# Reading the interface of a minibinder for PCu(A)C

The target is the bacterial copper chaperone PCu(A)C: MKTSVVLLFTILLFSGCGDEPKKNPPQKSESDKIKNWARPGVQGQMSGAYFVYKNPLSSADTLISVYSPQAMMTQIHESYTTEDGLAGMREKKEIVVHSDETLVLKQGGLHVMLMNLKKDLSENDSVEVALEFTKAGTVKLKLPVKNNK

Our starting design is a 94-residue minibinder: DKNKEKGAEIIAKFLEKLKKLDVEEVDKAIAEFQKELGEPLPLDFQEILFRVTDPPEYTGKNLKKLAKFIVSKESSEKVEKYKEILKEILKELQ

Co-folded model of the target and the binder:
């Protein structure tokens, strides 16, 4: 049975669904880790958001911008380390996602940078992220705020 | 410059301490820093704070180098304020 546009939202909300507390090793398996989430933050500060998105098209698509009503400005950033050992981030203005490819935003890699938060983001809040693709148009995600440190 | 050298030392201690905190504690420390400063931290400083506290890949390989970079972009007056504020924040984080 197919579900509507809300399906993308529902598919991405598998977090917390049916998962039991795992064994207590300090590790996390890939299947147990929540992948769609936002980091807490304080008004006026930066925070980050992370997600996975599979291109549903039979052709490549291009992510050309990102927006969140929770921040004054949003960008896609890529984390890097210089040869000198300095940590930094750079903006990625466009990202091509090939057919059957999954765009992955995760800690230490690509992420949504939420800049100048309009309000505090606490656990149990949500962050809305609107992705603008050249072909798919606007894709909206609702990311739970999680203290994943 | 002695002021900037000492500023870098205190900032490096702050970065080292933040790496050991959970995100909520990090956010509180940064919010207190900006509150005592009376303004947001510069964007470069905020980006470094985010990157250093965004686990797991950055292990603080050269926090002193990052701290020197931060102070190199600031006036001596701003660095004095950083030192003053961070000295008190570091006491609270013990």
């Amino acid at each position: 049975m197919k579900t509507s546009v809300v399906l993308l939202f529902t598919i991405l909300l598998f977090s917390g669904c049916g998962d039991e507390p795992k064994k207590n090793p300090p590790q996390k398996s890939e299947s147990d880790k929540i992948k769609n989430w936002a980091r807490p933050g304080v008004q006026g500060q930066m925070s980050g958001a992370y997600f996975v998105y599979k291109n549903p098209l039979s052709s490549a698509d291009t992510l050309i911008s990102v927006y969140s009503p929770q921040a004054m400005m949003t960008q896609i950033h890529e984390s890097y380390t210089t040869e000198d050992g300095l940590a930094g981030m750079r903006e990625k203005k466009e990202i091509v996602v090939h057919s059957d490819e999954t765009l992955v935003l995760k800690q230490g890699g690509l992420h949504v940078m939420l800049m100048n938060l309009k309000k505090d983001l606490s656990e149990n809040d949500s962050v809305e992220v609107a992705l603008e693709f050249t072909k798919a148009g606007t894709v909206k995600l609702k990311l739970p705020v999680k203290n994943n440190k | 410059d002695k002021n900037k050298e000492k500023g870098a030392e205190i900032i490096a201690k702050f970065l080292e301490k933040l790496k050991k905190l959970d995100v909520e504690e990090v956010d509180k420390a940064i919010a207190e820093f900006q509150k005592e400063l009376g303004e947001p931290l510069p964007l470069d400083f905020q980006e470094i704070l985010f990157r250093v506290t965004d686990p797991p890949e950055y292990t603080g390989k050269n926090l002193k180098k990052l701290a020197k970079f931060i102070v190199s972009k600031e006036s001596s007056e701003k660095v004095e304020k950083y030192k003053e504020i961070l000295k008190e924040i570091l006491k609270e984080l013990q």

On the target, the site includes a strand surface carrying Met46, Ser47, Gly48, Met89, His111 and Met113, a loop running from Arg39 to Gln45, the stretch from Ser79 to Ala87, and the tail ending at Lys149. The binder meets these mainly with helices 2, 3 and 4 and the loop after helix 3.

However plausible they look, all the structures and binding effects here are computed, with none measured. We compare each mutant with the parent, meaning the best design so far. Residues are the binder's unless marked as the target's.

## Helices 2 and 3 and their neighboring loops

Arg51, in helix 3, rests against target Ser79 and Ala87. Does Arg51 to Gly leave binding intact? Yes, predicted binding is essentially untouched, and the parent stays. The binder takes a different pose, with Gly51 grazing target Met46 and Met115, so we learn little about what arginine is worth in the original one.

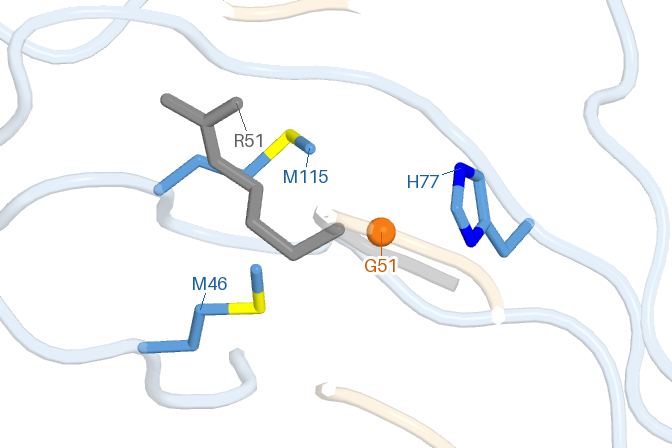
Arg51 to Gly, with the old binder laid onto the new pose, the old side chain gray, the new residue orange, and target Met46, His77 and Met115 blue. These views use one predicted model apiece and draw its polar contacts as dashes; a bond that most other predictions lack is treated as absent in the text.

Ile30, in helix 2, leans on target Gln45. Might Ile30 to Val make a weaker binder? Not weaker, just about equivalent in the prediction, so Ile30 stays. Valine reaches the same glutamine, suggesting that isoleucine's extra carbon adds little.

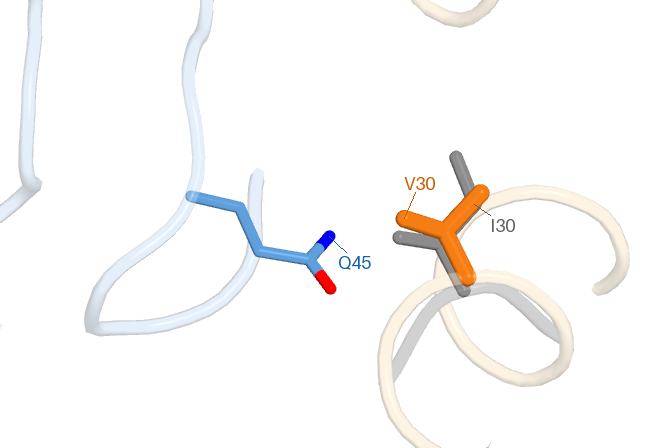
Ile30 to Val beside target Gln45.

Now take Lys20 to Glu, Gln34 to Glu and Asp54 to Glu. Lys20 in helix 1 has no steady partner, and Gln34 in helix 2 grazes target Gln45. Loop residue Asp54 forms a salt bridge with target Arg39 and hydrogen bonds with target Tyr50 and Gln107. What is your call: keep, cut or indifferent? Keep; predicted binding improves greatly, and this becomes the parent.

Curiously, Glu54 only brushes target Tyr50, Ser79, Gln107 and Gly108, while the other two positions gain nothing. Elsewhere, Asp27 gains a salt bridge to target Arg39, the Leu18 backbone bonds to target Lys149, and Arg51 reaches target Gly88. The interface may have settled more favorably, but no single substitution can take the credit.

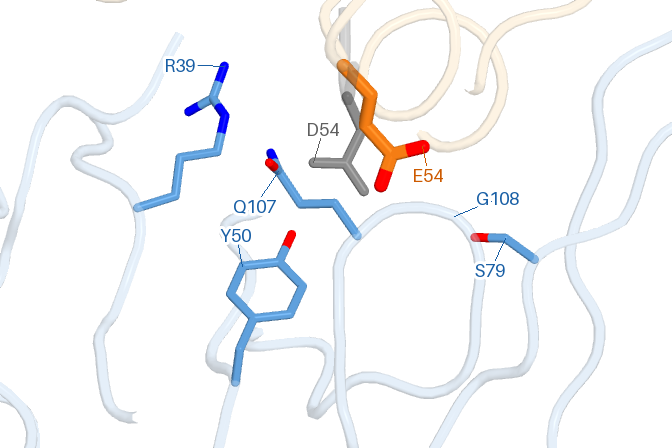
Asp54 to Glu among target Arg39, Tyr50, Ser79, Gln107 and Gly108.

## Around target Arg39 and Asp84

Val23, early in helix 2, nestles against target Arg39, Pro40 and Lys149. In helix 3, Leu43 skims target Met46 and Met115, and Gln46 lies on that same Met46. Will Val23 to Pro, Leu43 to Lys and Gln46 to Asn make binding worse? Yes, it is predicted to be worse. Pro23 sits against target Pro40 and the tail, Lys43 finds no steady partner, and Asn46 keeps its contact. Positions 23 and 27 both lose their hold on target Arg39, which may contribute.

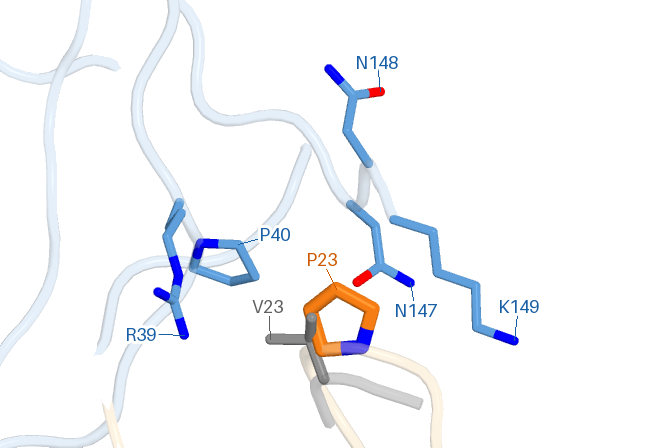
Val23 to Pro with target Arg39, Pro40, Asn147, Asn148 and Lys149.

Ile30 touches target Gln45, and Ala31 just reaches target Val42 and Gln45. Lys65, in helix 4, forms a salt bridge with target Asp84 and lies along target Leu86. Do Ile30 to Thr, Ala31 to Met and Lys65 to Ile leave binding intact? No, they impair modelled binding. All three new residues touch the target, but isoleucine cannot form the salt bridge, and the pose shifts, taking Val23 off target Pro40 and Lys149. Either loss could matter.

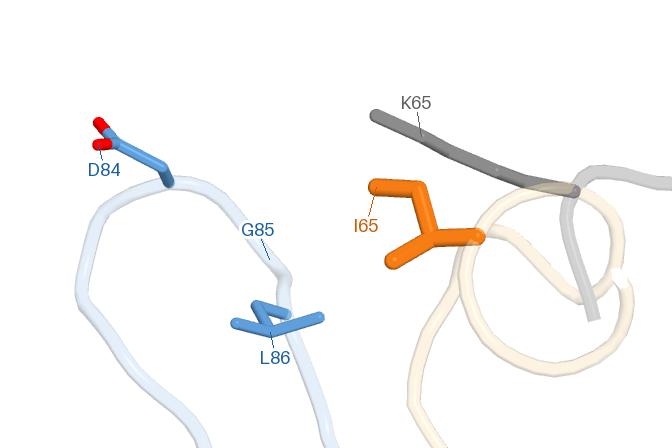
Lys65 to Ile beside target Asp84, Gly85 and Leu86.

Glu9 in helix 1 has no steady contact, the backbone of loop residue Leu21 bonds to target Lys149, and Val23 meets target Arg39, Pro40 and Lys149. Might Glu9 to Lys, Leu21 to Lys and Val23 to Pro make a weaker binder? Yes, a far weaker one is predicted. Lys21 only grazes target Lys149, Pro23 scarcely reaches target Asn147, and Asp27 loses its salt bridge. Proline has now featured in two setbacks, though never alone.

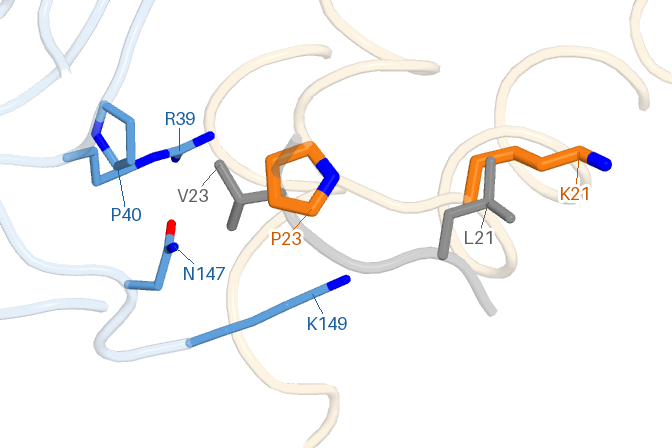
Val23 to Pro and Leu21 to Lys near target Arg39, Pro40, Asn147 and Lys149.

In this parent, Arg51 hydrogen-bonds to target Ser79 and the backbone of target Tyr80 and Gly88. Glu54 has only light contacts, and Lys65 pairs with target Asp84. Arg51 to Ala, Glu54 to Asp and Lys65 to Asn: keep, cut or indifferent? Cut; computed binding worsens sharply. No reliable pose emerges, so we can only suspect that too many polar links go at once.

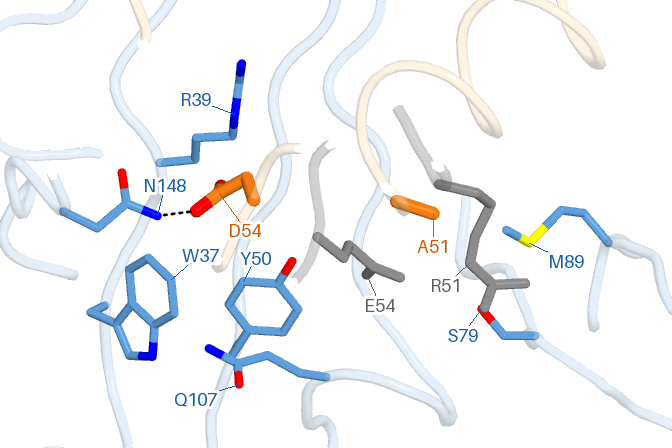
Arg51 to Ala and Glu54 to Asp, with target residues including Arg39, Tyr50, Ser79 and Gln107.

Return to Val23, against target Arg39, Pro40 and Lys149. Is the Val23 to Lys mutant going to bind worse? Yes, far worse, by prediction. Lysine puts a positive charge close to target Arg39, and repulsion is the likely trouble. The Asp27 salt bridge disappears, as do the backbone bonds from Leu18 and Leu21 to target Lys149.

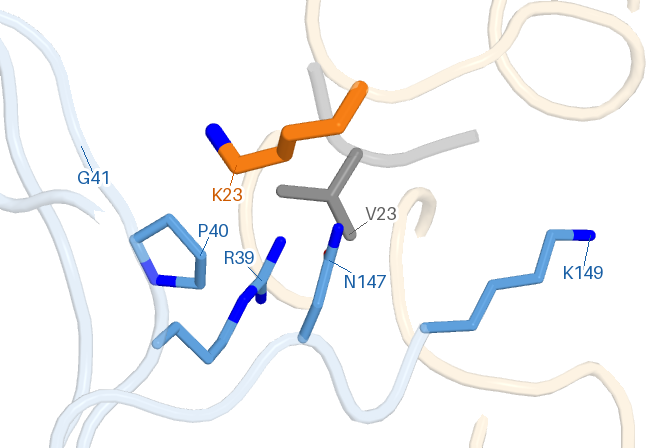
Val23 to Lys with target Arg39, Pro40, Gly41, Asn147 and Lys149.

Glu54 merely brushes target Tyr50, Ser79, Gln107 and Gly108. Does Glu54 to Tyr leave binding intact? No, it severely impairs predicted binding, and the binder cannot be placed with confidence. Perhaps the ring is too bulky, or the negative charge matters more than those faint contacts suggest.

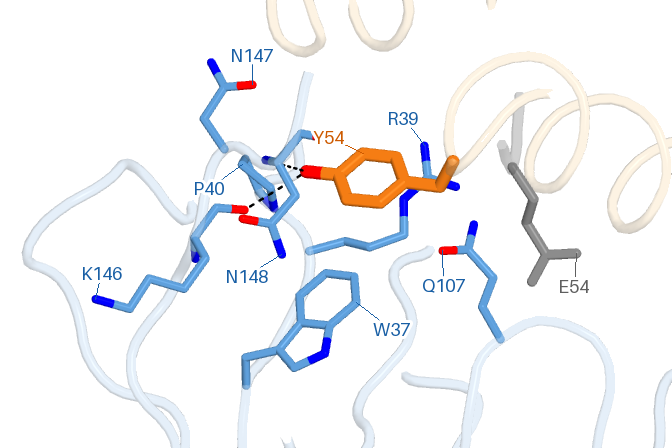
Glu54 to Tyr, with target residues including Trp37, Arg39, Pro40 and Gln107.

Asp27, in helix 2, holds its salt bridge to target Arg39 and touches target Val42. Would you say Asp27 to Asn makes a weaker binder? Not weaker; it is predicted to be stronger, in fact, and becomes the parent.

Asn27 stays on target Val42, hydrogen-bonds to the backbone of target Pro40, and uses its own backbone to bond with target Gln45. Meanwhile Glu54 takes up the salt bridge with target Arg39 and bonds to target Tyr50 and Gln107. Removing one acid plausibly frees the arginine for a better-placed one. The Leu18 bond to the target's tail is lost here too, so it appears dispensable.

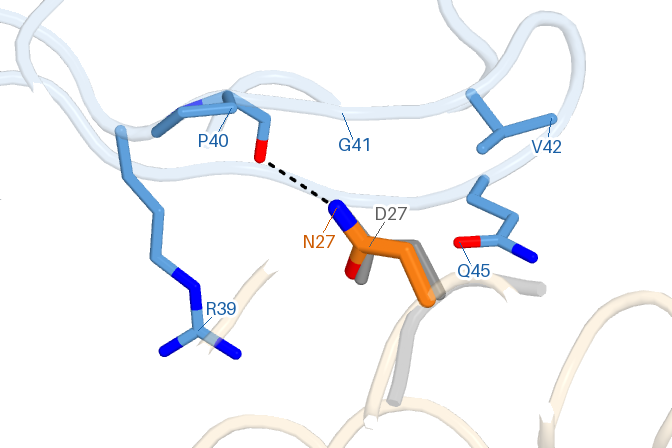
Asp27 to Asn beside target Arg39, Pro40, Gly41, Val42 and Gln45.

## The target's strands and their borders

Phe50, in helix 3, lies against target Arg39, Ser47, Gly48, Met89, His111 and Met113. Ile30 touches target Gln45, which Ala31 grazes. Ile30 to Asn, Ala31 to Leu and Phe50 to His: keep, cut or indifferent? Cut; expected binding falls steeply, with no trustworthy pose. A more polar ring may suit this methionine-lined patch poorly, but the helix 2 substitutions could also be responsible.

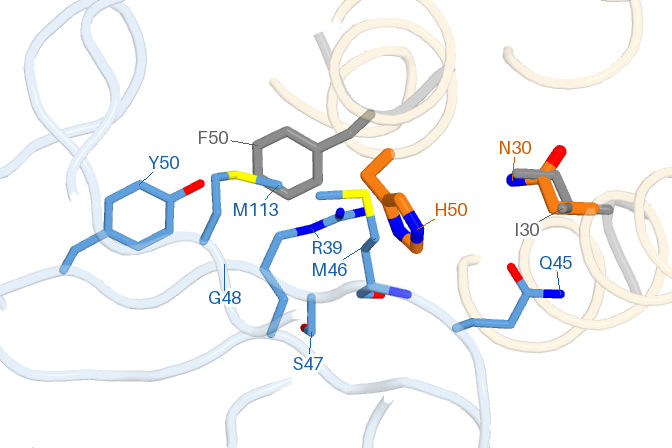
Phe50 to His and Ile30 to Asn, with target residues including Arg39, Gln45, Gly48 and Met113.

Val26 in helix 2 skims target Arg39. In helix 4, Asn62 rests on target Gly85, and Leu66 on target Leu86 and Ala87. Will Val26 to Ala, Asn62 to Gln and Leu66 to Asn make binding worse? No, it is predicted to be better, and all three pass into the parent.

Ala26 has no steady contact and Gln62 only faint ones, but Asn66 hydrogen-bonds to the backbone of target Gly85 and Ala87 while still touching target Leu86. An amide suits exposed backbone because it can both donate and accept hydrogen bonds. Asp22 and the Val23 backbone also gain bonds to target Asn147, so the benefit may come from either region.

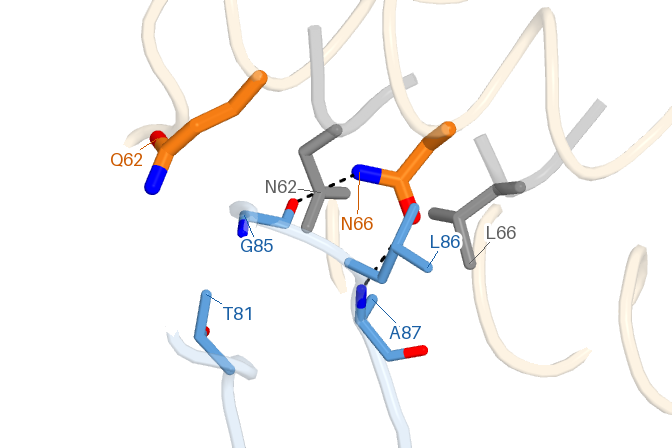
Leu66 to Asn and Asn62 to Gln with target Thr81, Gly85, Leu86 and Ala87.

Loop residue Tyr58 hydrogen-bonds to target Thr81 and lies against both it and target Ala87. Does Tyr58 to Met leave binding intact? Yes, modelled binding is essentially unchanged, and the parent stays. Methionine only brushes target Ala87, so the tyrosine's contacts seem to contribute little.

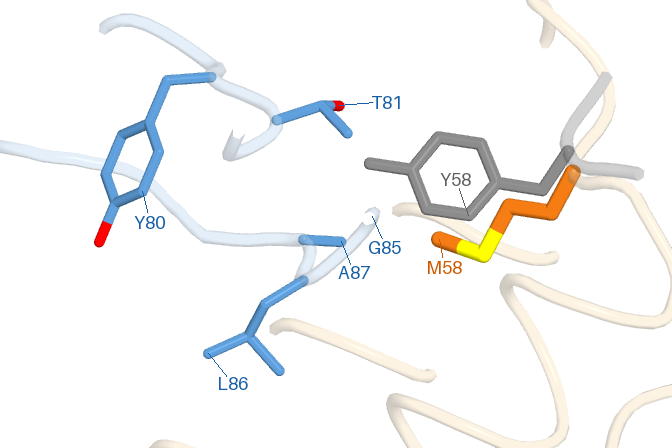
Tyr58 to Met near target Tyr80, Thr81, Gly85, Leu86 and Ala87.

Pro55, in the same loop, touches target Gln107. In helix 4, Gln62 grazes target Thr81 and Gly85, and Phe69 leans on target Leu86. Might Pro55 to Asn, Gln62 to Leu and Phe69 to Ile make a weaker binder? Yes, a much weaker one in the prediction. Leu62 and Ile69 meet target Gly85 and Leu86 respectively, but Asn55 has no steady partner. That modest change hardly explains the drop; perhaps proline's rigidity shapes the loop carrying Glu54.

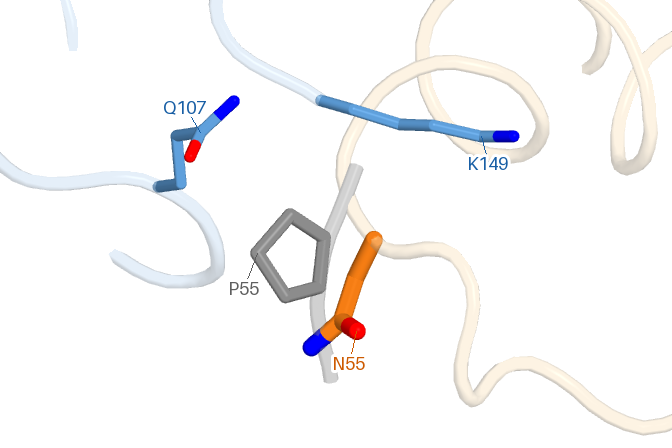
Pro55 to Asn with target Gln107 and Lys149.

Glu47 in helix 3 rests on target Met89, Gln62 skims target Thr81 and Gly85, and Asn66 bonds to the target's backbone. Glu47 to Asp, Gln62 to Tyr and Asn66 to Tyr: keep, cut or indifferent? Cut; predicted binding worsens greatly. Asp47 keeps its contact and both tyrosines touch the target, but the hydrogen bonds at position 66 vanish, and Glu54 loses its links to target Arg39, Tyr50 and Gly108. The added bulk may unseat that network.

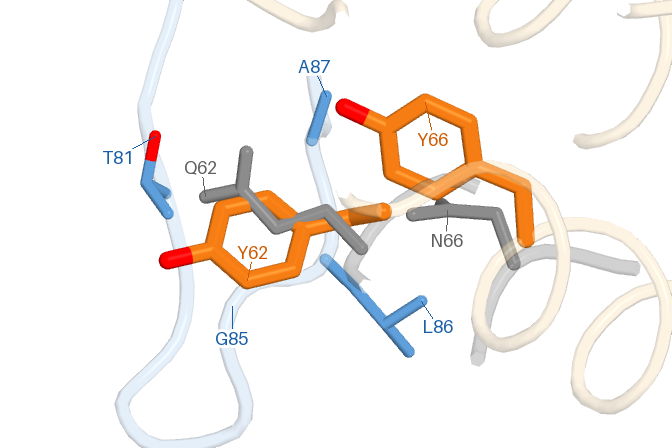
Asn66 to Tyr and Gln62 to Tyr beside target Thr81, Gly85, Leu86 and Ala87.

Asn27 bonds to target Pro40 and Gln45. In helix 3, Gln46 touches target Met46, and Thr53 hydrogen-bonds to target Arg39. Will Asn27 to Asp, Gln46 to Asn and Thr53 to Gly make binding worse? Yes, computed binding is worse. Asn46 holds its contact, but Asp27 only skims the target's Arg39 loop, and Gly53 has no hydroxyl to offer. The lost hydrogen bonds are the likely cost.

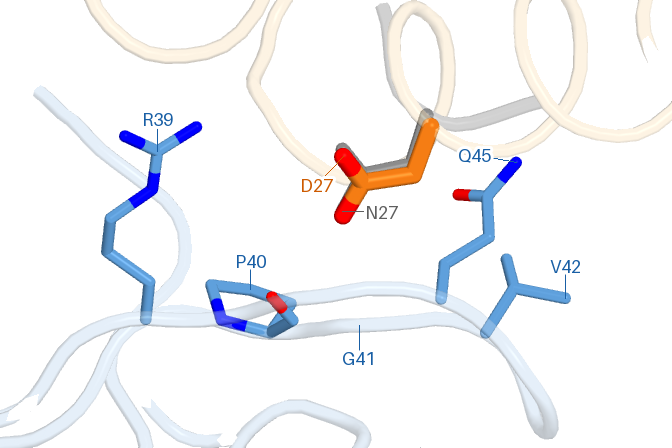
Asn27 to Asp beside target Arg39, Pro40, Gly41, Val42 and Gln45.

Leu21 now just grazes target Lys149, Phe50 covers the strand patch, and Asn66 bonds to target Gly85 and Ala87. Do Leu21 to Ile, Phe50 to Val and Asn66 to Glu leave binding intact? No, predicted binding suffers badly. The Ile21 backbone bonds to target Lys149, and Glu66 keeps the bond to target Ala87 while losing the one to target Gly85. Val50 touches target Arg39 and Met46 but leaves the rest of the patch uncovered, probably a substantial part of the loss.

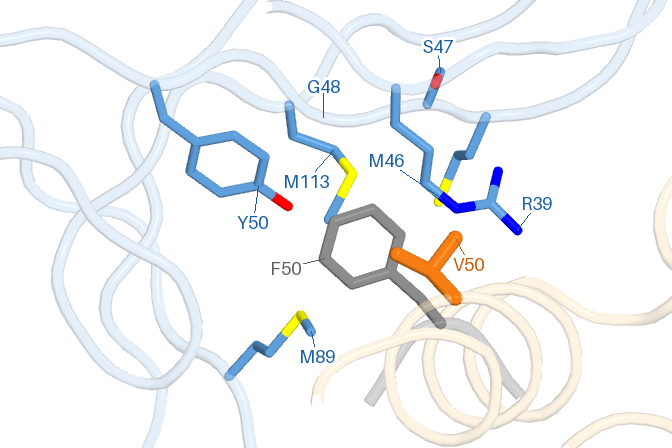
Phe50 to Val, with target residues including Arg39, Met46, Gly48, Met89 and Met113.

## The whole interface

The best design overall carries Lys20 to Glu, Val26 to Ala, Asp27 to Asn, Gln34 to Glu, Asp54 to Glu, Asn62 to Gln and Leu66 to Asn. It is predicted to bind far better than the start, with a confidently modelled interface.

Its sequence is: DKNKEKGAEIIAKFLEKLKELDVEEANKAIAEFEKELGEPLPLDFQEILFRVTEPPEYTGKQLKKNAKFIVSKESSEKVEKYKEILKEILKELQ

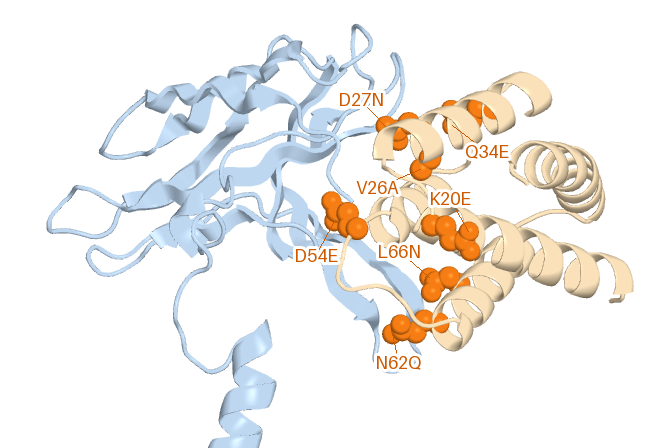
The final complex, with the target pale blue, the binder pale orange, and side chains that differ from the start as orange spheres.

So what does this target want? The predictions favor a large nonpolar ring at position 50, over target Gly48, Met89 and Met113. Around target Arg39 they favor glutamate at 54, a hydroxyl at 53, a neutral amide at 27 and a compact nonpolar residue such as valine at 23. They also favor designs with proline at 55 and a small amide at 66 that can bond to the target's backbone. Single substitutions support the preferences at 23, 27 and 54; the rest are inferred from combined ones.

Valine at 30 and methionine at 58 appear tolerated. The predictions advise against a positive charge at 23, aspartate at 27 alongside Glu54, and tyrosine at 54. With less certainty, they also disfavor proline at 23, a smaller or more polar residue at 50, and bulky rings at 62 and 66.